Side chain swaps in a minibinder for prefoldin subunit 4

The target is prefoldin subunit 4 from Chloropicon.

Target sequence: MPSAPNAPQVTKEDQDQINAFGRLNNHYHEIQGKIKAKKKYSEDLEDASNELMLADGDIVKYSYGFVFVHMSEDTAEEKLTAAQEEVDQDITALEGELQDIRKNMDGLKTTLYSKFGNTINLEEE

Starting binder: SPELERAIRQVRQYIRQLKGARGRVNRRIARAGDRADVFIDVRDVINEKISQAERLLRELLAQ

Folding the sequences together gives this model.
């Protein structure tokens, strides 16, 4: 059998790590986009809650039986509160995912650059 | 009577404010896509308040 070269060869494991870094980088940007969208949705929920509170004006002084539909209003307030809690939990979870992806990407960078130095370039943005 | 005219102005102002709020909620519905249901519930509440205020205005104008 011919002797292996003295210089390091790109193994299947090395190629798998390079490919994994690329997938993690794509996932990192996807998660950033999700966080941005969820933060905008959270702002819209807060604004809608404020609109509902402003619509609670008191016009009862000339009301001959003006009655709020409490069931409908209470339901809308409950749905807003539940949606606000859910989106806040979603954002927190996504931020944790982003942190984990960054950690894994940094680990792969350290491993691959230790082996290959400047012969590789891992694109992140 | 001055009191009635004041009440009419106040109810008209309230209706204008509700319609403004509805417009702002409608813009959120338009961009919410498949997550619009909670904003539609808010709009339904605002629409009911508009209907109630418009009934009151008709009663005041009939005085």
């Amino acid at each position: 059998m011919p002797s292996a070269p003295n210089a390091p060869q790109v193994t299947k494991e090395d190629q798998d790590q390079i490919n994994a870094f690329g997938r993690l980088n794509n996932h990192y940007h996807e998660i950033q986009g999700k966080i941005k969208a969820k933060k905008k949705y959270s702002e819209d929920l807060e604004d809608a809650s404020n609109e509902l509170m402003l619509a609670d004006g008191d016009i009862v002084k000339y009301s001959y039986g003006f009655v709020f539909v409490h069931m409908s209003e209470d339901t809308a307030e409950e749905k807003l509160t539940a949606a606000q809690e859910e989106v806040d939990q979603d954002i927190t979870a996504l931020e944790g995912e982003l942190q984990d992806i960054r950690k894994n990407m940094d680990g792969l960078k350290t491993t691959l650059y230790s082996k290959f130095g400047n012969t590789i370039n891992l694109e992140e943005e | 009577s001055p009191e009635l005219e004041r009440a009419i102005r106040q109810v008209r102002q309230y209706i204008r404010q509700l319609k403004g709020a509805r417009g702002r909620v409608n813009r959120r519905i338009a961009r919410a896509g498949d997550r619009a249901d909670v904003f539609i519930d808010v709009r339904d509440v605002i629409n009911e308040k508009i209907s109630q205020a418009e009934r009151l205005l008709r009663e005041l104008l009939a005085q």

Every structure and binding outcome here is a computer prediction, not a measurement.

Problem: The binder's Val42, in its second helix, rests against target Leu80. Does Val42Trp raise predicted binding?

Solution: It doesn't; it lowers it sharply. The model finds no convincing placement for this variant, so there are no new contacts to read. Tryptophan is probably too large for the space.

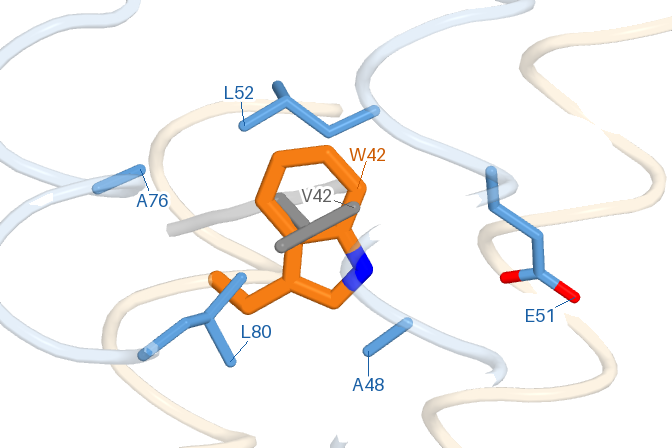
Val42Trp near target Ala48, Leu52 and Leu80, with the old side chain gray, the new one orange and target residues blue. The close-ups each come from a single predicted structure, whose polar contacts are dashed; the text follows the consensus of the predictions, so the two can differ.

Problem: Binder Val38, near the start of the second helix, touches target Lys79 and Leu80. Good or bad for predicted binding: Val38Pro?

Solution: Good, and this becomes the running best. Proline meets target Leu45, and binder Arg35 gains a backbone hydrogen bond to target Tyr41. Proline often suits a helix's first turn, and may steady the preceding loop.

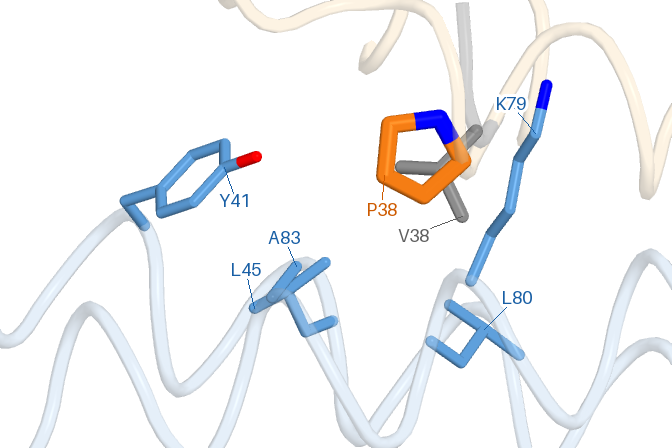
Val38Pro with target Tyr41, Leu45, Lys79 and Leu80.

Problem: Binder Asp41 lies against target Ala76 and forms a salt bridge with target Lys79. Is the Asp41Tyr variant predicted to bind worse than the running best?

Solution: Yes, far worse. The ring touches target Ala76, Lys79 and Leu80, but the salt bridge goes and the binder shifts. Its Arg35 ends up beside target Lys40, and repulsion between these positive charges may contribute.

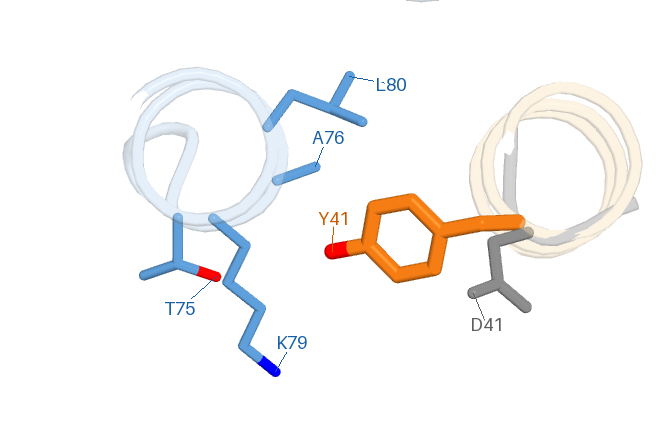
Asp41Tyr with target Ala76, Lys79 and Leu80, the old binder overlaid on the new pose.

Problem: Arg35, in the binder's loop, touches target Tyr41 and makes a backbone hydrogen bond to it, with the like-charged target Lys38 nearby. Does Arg35Gln improve predicted binding?

Solution: It doesn't; binding is flat, so Arg35 stays. Glutamine keeps both contacts with target Tyr41 and removes the like-charge pairing, which apparently costs little in this pose.

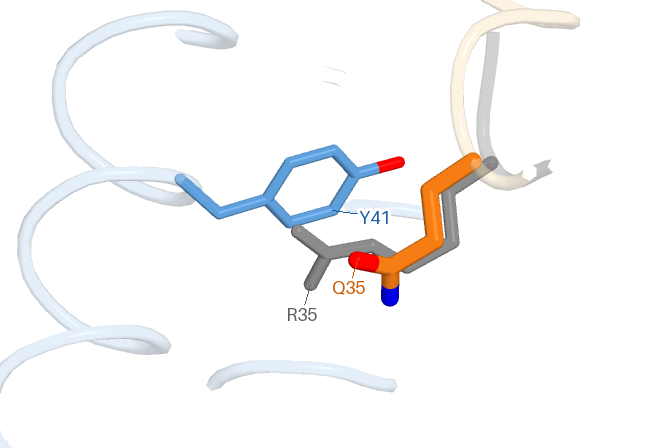
Arg35Gln beside target Tyr41.

Problem: Binder Pro38 touches target Leu45, while binder Phe39 nestles among target Tyr41, Asp44, Leu45 and Ala48. Do Pro38Trp and Phe39Trp together help or hurt predicted binding?

Solution: They hurt it badly. Trp38 occupies Phe39's old patch, and Trp39 moves toward target Asp47 and Glu51. Binder Arg31 loses its salt bridge to target Asp44. Crowding seems likely, though neither swap can be blamed alone.

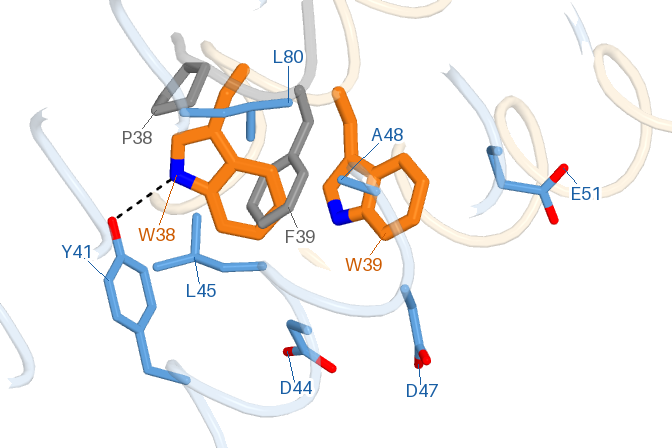
Pro38Trp and Phe39Trp with target Tyr41, Asp44, Leu45, Ala48 and Glu51.

Problem: Binder Ala21, in the first helix, grazes target Glu51, and binder Asp44 has no lasting target contact. Is the variant with Ala21His and Asp44Trp predicted to bind worse than the running best?

Solution: Yes, much worse. His21 reaches target Leu54 and Ala55, while Trp44 finds no steady partner. The binder shifts, again breaking its Arg31 salt bridge to target Asp44. Histidine's bulk may push it aside, but the swaps aren't tested separately.

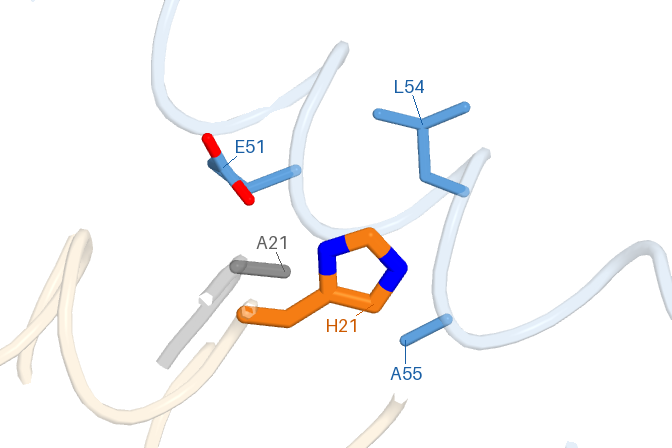
Ala21His with target Glu51, Leu54 and Ala55.

Problem: Binder Arg28 forms salt bridges with target Asp44 and Asp47, and binder Pro38 sits against target Leu45. Do Arg28His and Pro38Asp raise predicted binding?

Solution: They don't; it drops steeply. His28 touches both aspartates but bridges neither. Asp38 hydrogen bonds to target Tyr41 and gives up Leu45. Lost charge pairing and an acid beside a greasy patch could each be responsible.

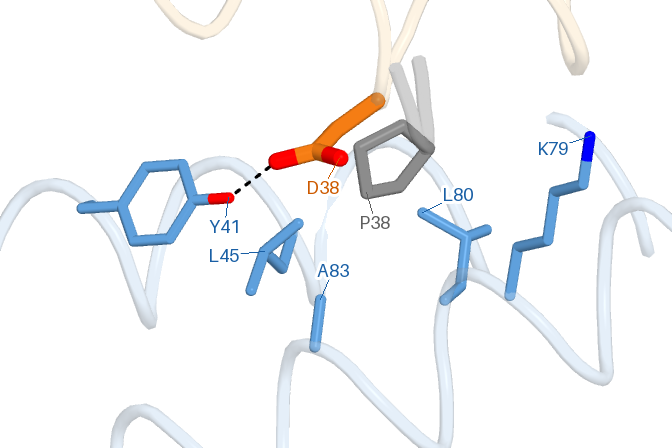
Pro38Asp with target Tyr41, Leu45 and Leu80.

Problem: Binder Val45, in the second helix, contacts target Leu52. Good or bad for predicted binding: Val45Phe?

Solution: Bad. The ring keeps target Leu52 and adds Ala55, Asp56, Met71 and Glu73, but binder Lys49 loses its salt bridge to Glu73. The extra bulk seems to disturb neighboring contacts.

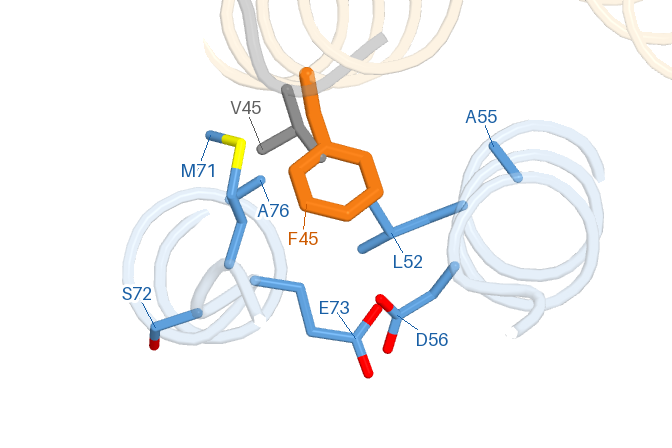
Val45Phe with target Leu52, Asp56, Met71 and Glu73.

Problem: Binder Arg35 still touches target Tyr41, hydrogen bonding through its backbone, and lies near target Lys38. Is the Arg35Ala variant expected to bind worse than the running best?

Solution: No, they're comparable, and the swap isn't kept. Even alanine preserves both contacts with target Tyr41, suggesting that the backbone does most of the work.

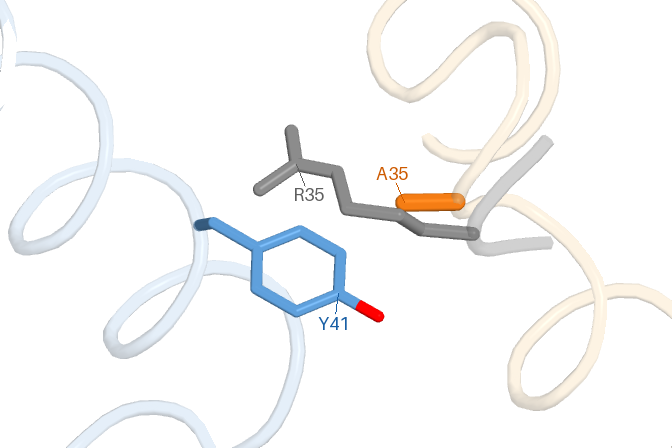
Arg35Ala beside target Tyr41.

Problem: Binder Val11 brushes target Phe68, and binder Pro38 leans on target Leu45. Do Val11Ile and Pro38Leu strengthen predicted binding?

Solution: They don't; they weaken it. Ile11 only skims target Val60. Leu38 touches target Lys79 and Leu80, as valine did, and binder Arg35 loses its backbone hydrogen bond. That fits a role for proline in shaping the loop, though Ile11 may also matter.

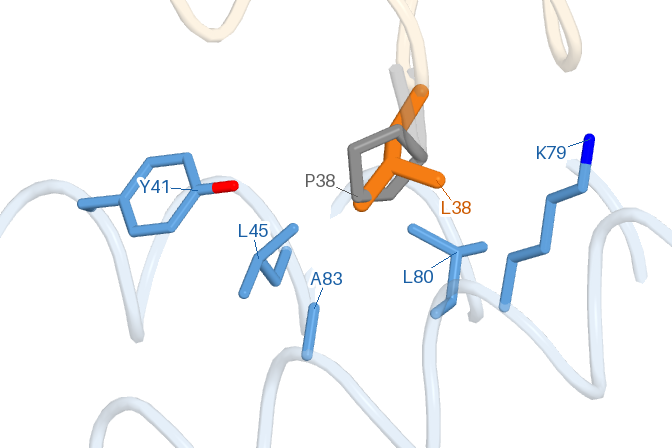
Pro38Leu with target Leu45, Lys79 and Leu80.

Problem: Binder Arg35 sits on target Tyr41 near Lys38, and binder Asp41 touches target Ala76 and pairs with Lys79. Good or bad for predicted binding: Arg35Gln together with Asp41Tyr?

Solution: Good, and both enter the running best. Gln35 keeps the backbone hydrogen bond, and the binder's new Tyr41 lies across target Thr75, Ala76 and Lys79. Alone, one swap is neutral and the other very harmful, so the gain belongs to the pair. Perhaps tyrosine pays off only once the loop carries no positive charge at position 35 to oppose the target's lysines.

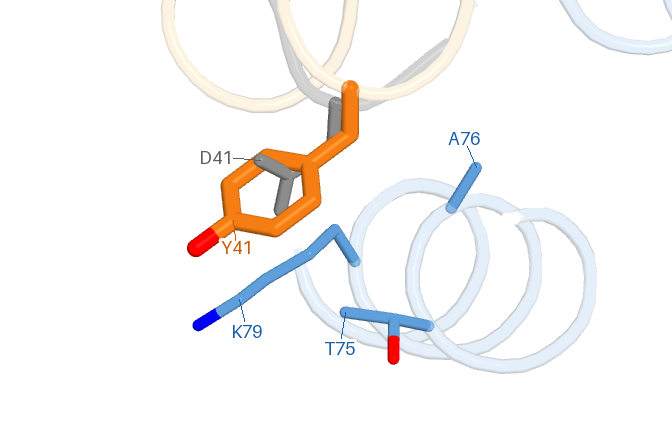
Asp41Tyr with target Thr75, Ala76 and Lys79.

Problem: Binder Glu3 hardly reaches target Tyr64. Binder Tyr14 hydrogen bonds to the backbone of target Ala55 and touches Gly57 and Phe68. Is the variant with Glu3His and Tyr14Phe predicted to bind worse than the running best?

Solution: No, about the same, and neither swap is kept. His3 makes no stable contact. Phe14 loses the hydrogen bond but adds packing against target Ala55, Asp56 and Val60, while binder Lys49 bonds to the Ala55 backbone. These changes may cancel out.

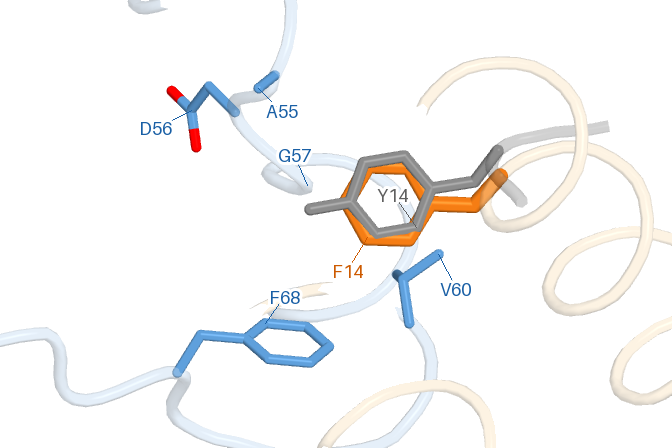
Tyr14Phe with target Ala55, Gly57, Val60 and Phe68.

Problem: Binder Phe39 fills the patch at target Tyr41, Asp44, Leu45 and Ala48, and binder Val45 meets target Leu52, Ser72 and Glu73. Do Phe39Lys and Val45Tyr raise predicted binding?

Solution: They don't; it falls a long way. Lys39 retains only target Asp44 and Ala48. Tyr45 adds hydrogen bonds to target Asp56 and the Met71 backbone, but binder Gln35 loses its bond to target Tyr41. Removing one ring and squeezing in another may both hurt.

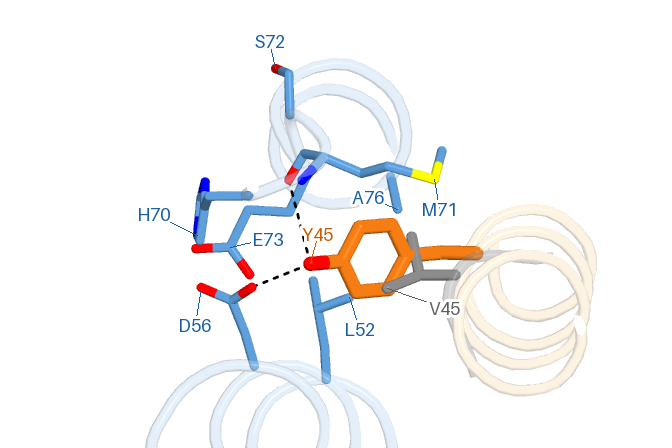
Val45Tyr with target Leu52, Asp56, Met71 and Glu73.

Problem: Binder Ala32, late in the first helix, only just reaches target Tyr41. Good or bad for predicted binding: Ala32Leu?

Solution: Neither, so alanine stays. Leucine does settle against target Tyr41, but binder Gln35 and Phe39 already touch that ring, so another contact may add little.

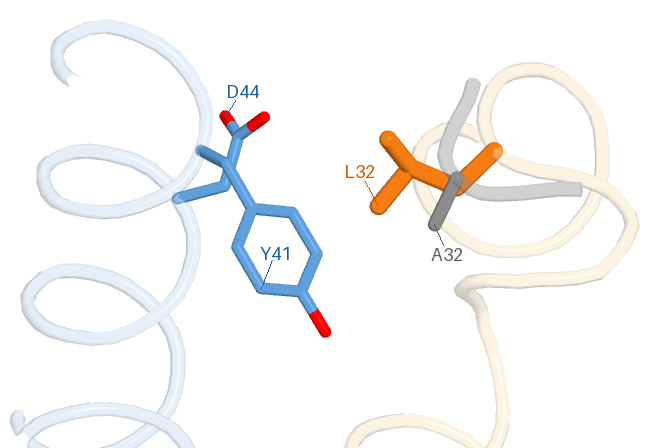
Ala32Leu with target Tyr41 and Asp44.

Problem: Binder Lys49, in the second helix, touches target Ala55 and forms a salt bridge with target Glu73. Is the Lys49Ile variant predicted to bind worse than the running best?

Solution: No, it's better, and it becomes the running best. Isoleucine keeps target Ala55 and gives up the bridge. Binder Gln10 gains a hydrogen bond to target Tyr64, and binder Gln52 meets target Val67. A compact, nonpolar side chain may let this target loop settle more snugly.

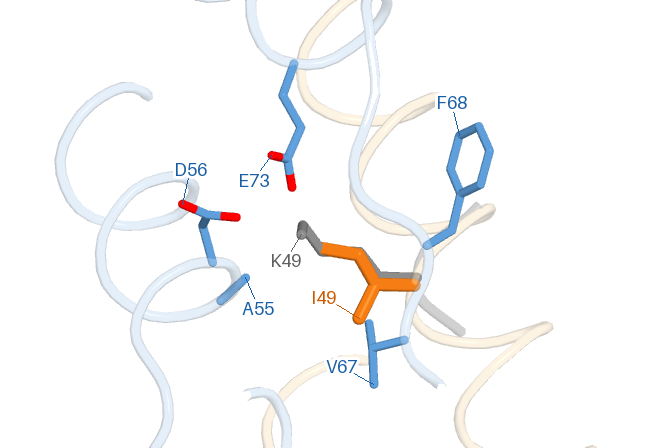
Lys49Ile with target Ala55, Val67, Phe68 and Glu73.

Problem: Binder Gln35 rests on target Tyr41 and bonds to it through the backbone. Does Gln35Val raise predicted binding?

Solution: It doesn't; it lowers it. Valine keeps both contacts, so they don't explain the drop. Far away, binder Ala7 and Gln10 lose target Tyr64. Unlike arginine, glutamine and alanine, valine branches next to the backbone, which might strain the loop.

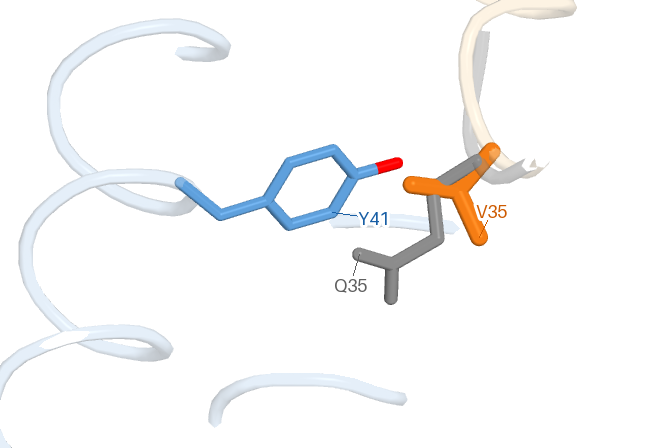
Gln35Val beside target Tyr41.

Problem: Binder Val25, in the first helix, lies against target Glu51. Good or bad for predicted binding: Val25Lys?

Solution: Very bad. Lysine forms a salt bridge with target Glu51 and touches Ala48, yet the binder loses contacts with target Tyr64 and Val67. A long, charged side chain may fit poorly where the helices meet.

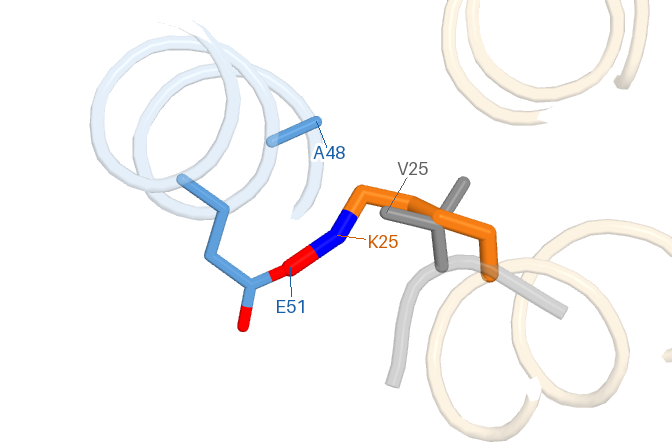
Val25Lys with target Ala48 and Glu51.

The overall best carries Arg35Gln, Val38Pro, Asp41Tyr and Lys49Ile. It has a confidently modelled interface and is predicted to bind far better than the starting design.

Final binder: SPELERAIRQVRQYIRQLKGARGRVNRRIARAGDQADPFIYVRDVINEIISQAERLLRELLAQ

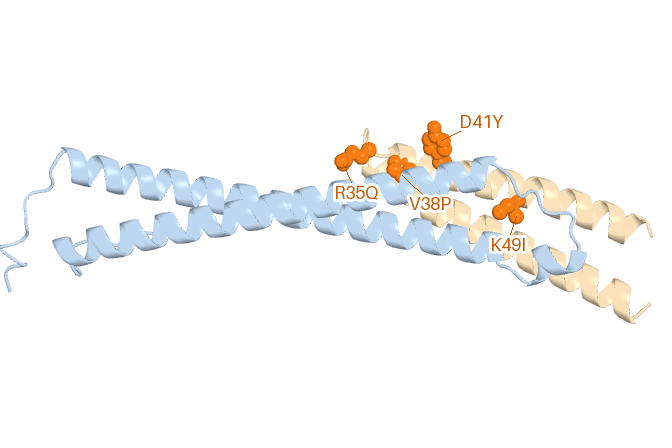
The final complex, with the target pale blue, the binder pale orange and side chains that differ from the start as orange spheres.

The predictions favor a binder with a nonpolar second-helix face against target Leu45, Ala48, Leu52, Ala55 and Leu80. That means proline at binder position 38, phenylalanine at 39, valines at 42 and 45, and isoleucine at 49. Tyrosine at 41 is favored together with glutamine at 35, whose backbone bonds to target Tyr41.

On the first helix, the best model pairs binder Arg24, Arg28 and Arg31 with target Glu51, Asp47 and Asp44, and keeps positions 21 and 25 small. An aromatic ring at binder position 14 sits by target Ala55, while binder Gln10, Gln52 and Leu56 hold the target loop around Tyr64 and Phe66.

The predictions argue against large rings at binder positions 42 and 45, lysine at 25, valine at 35, and tyrosine at 41 while Arg35 remains. An added contact or salt bridge is not enough if the rest of the interface loosens to make room.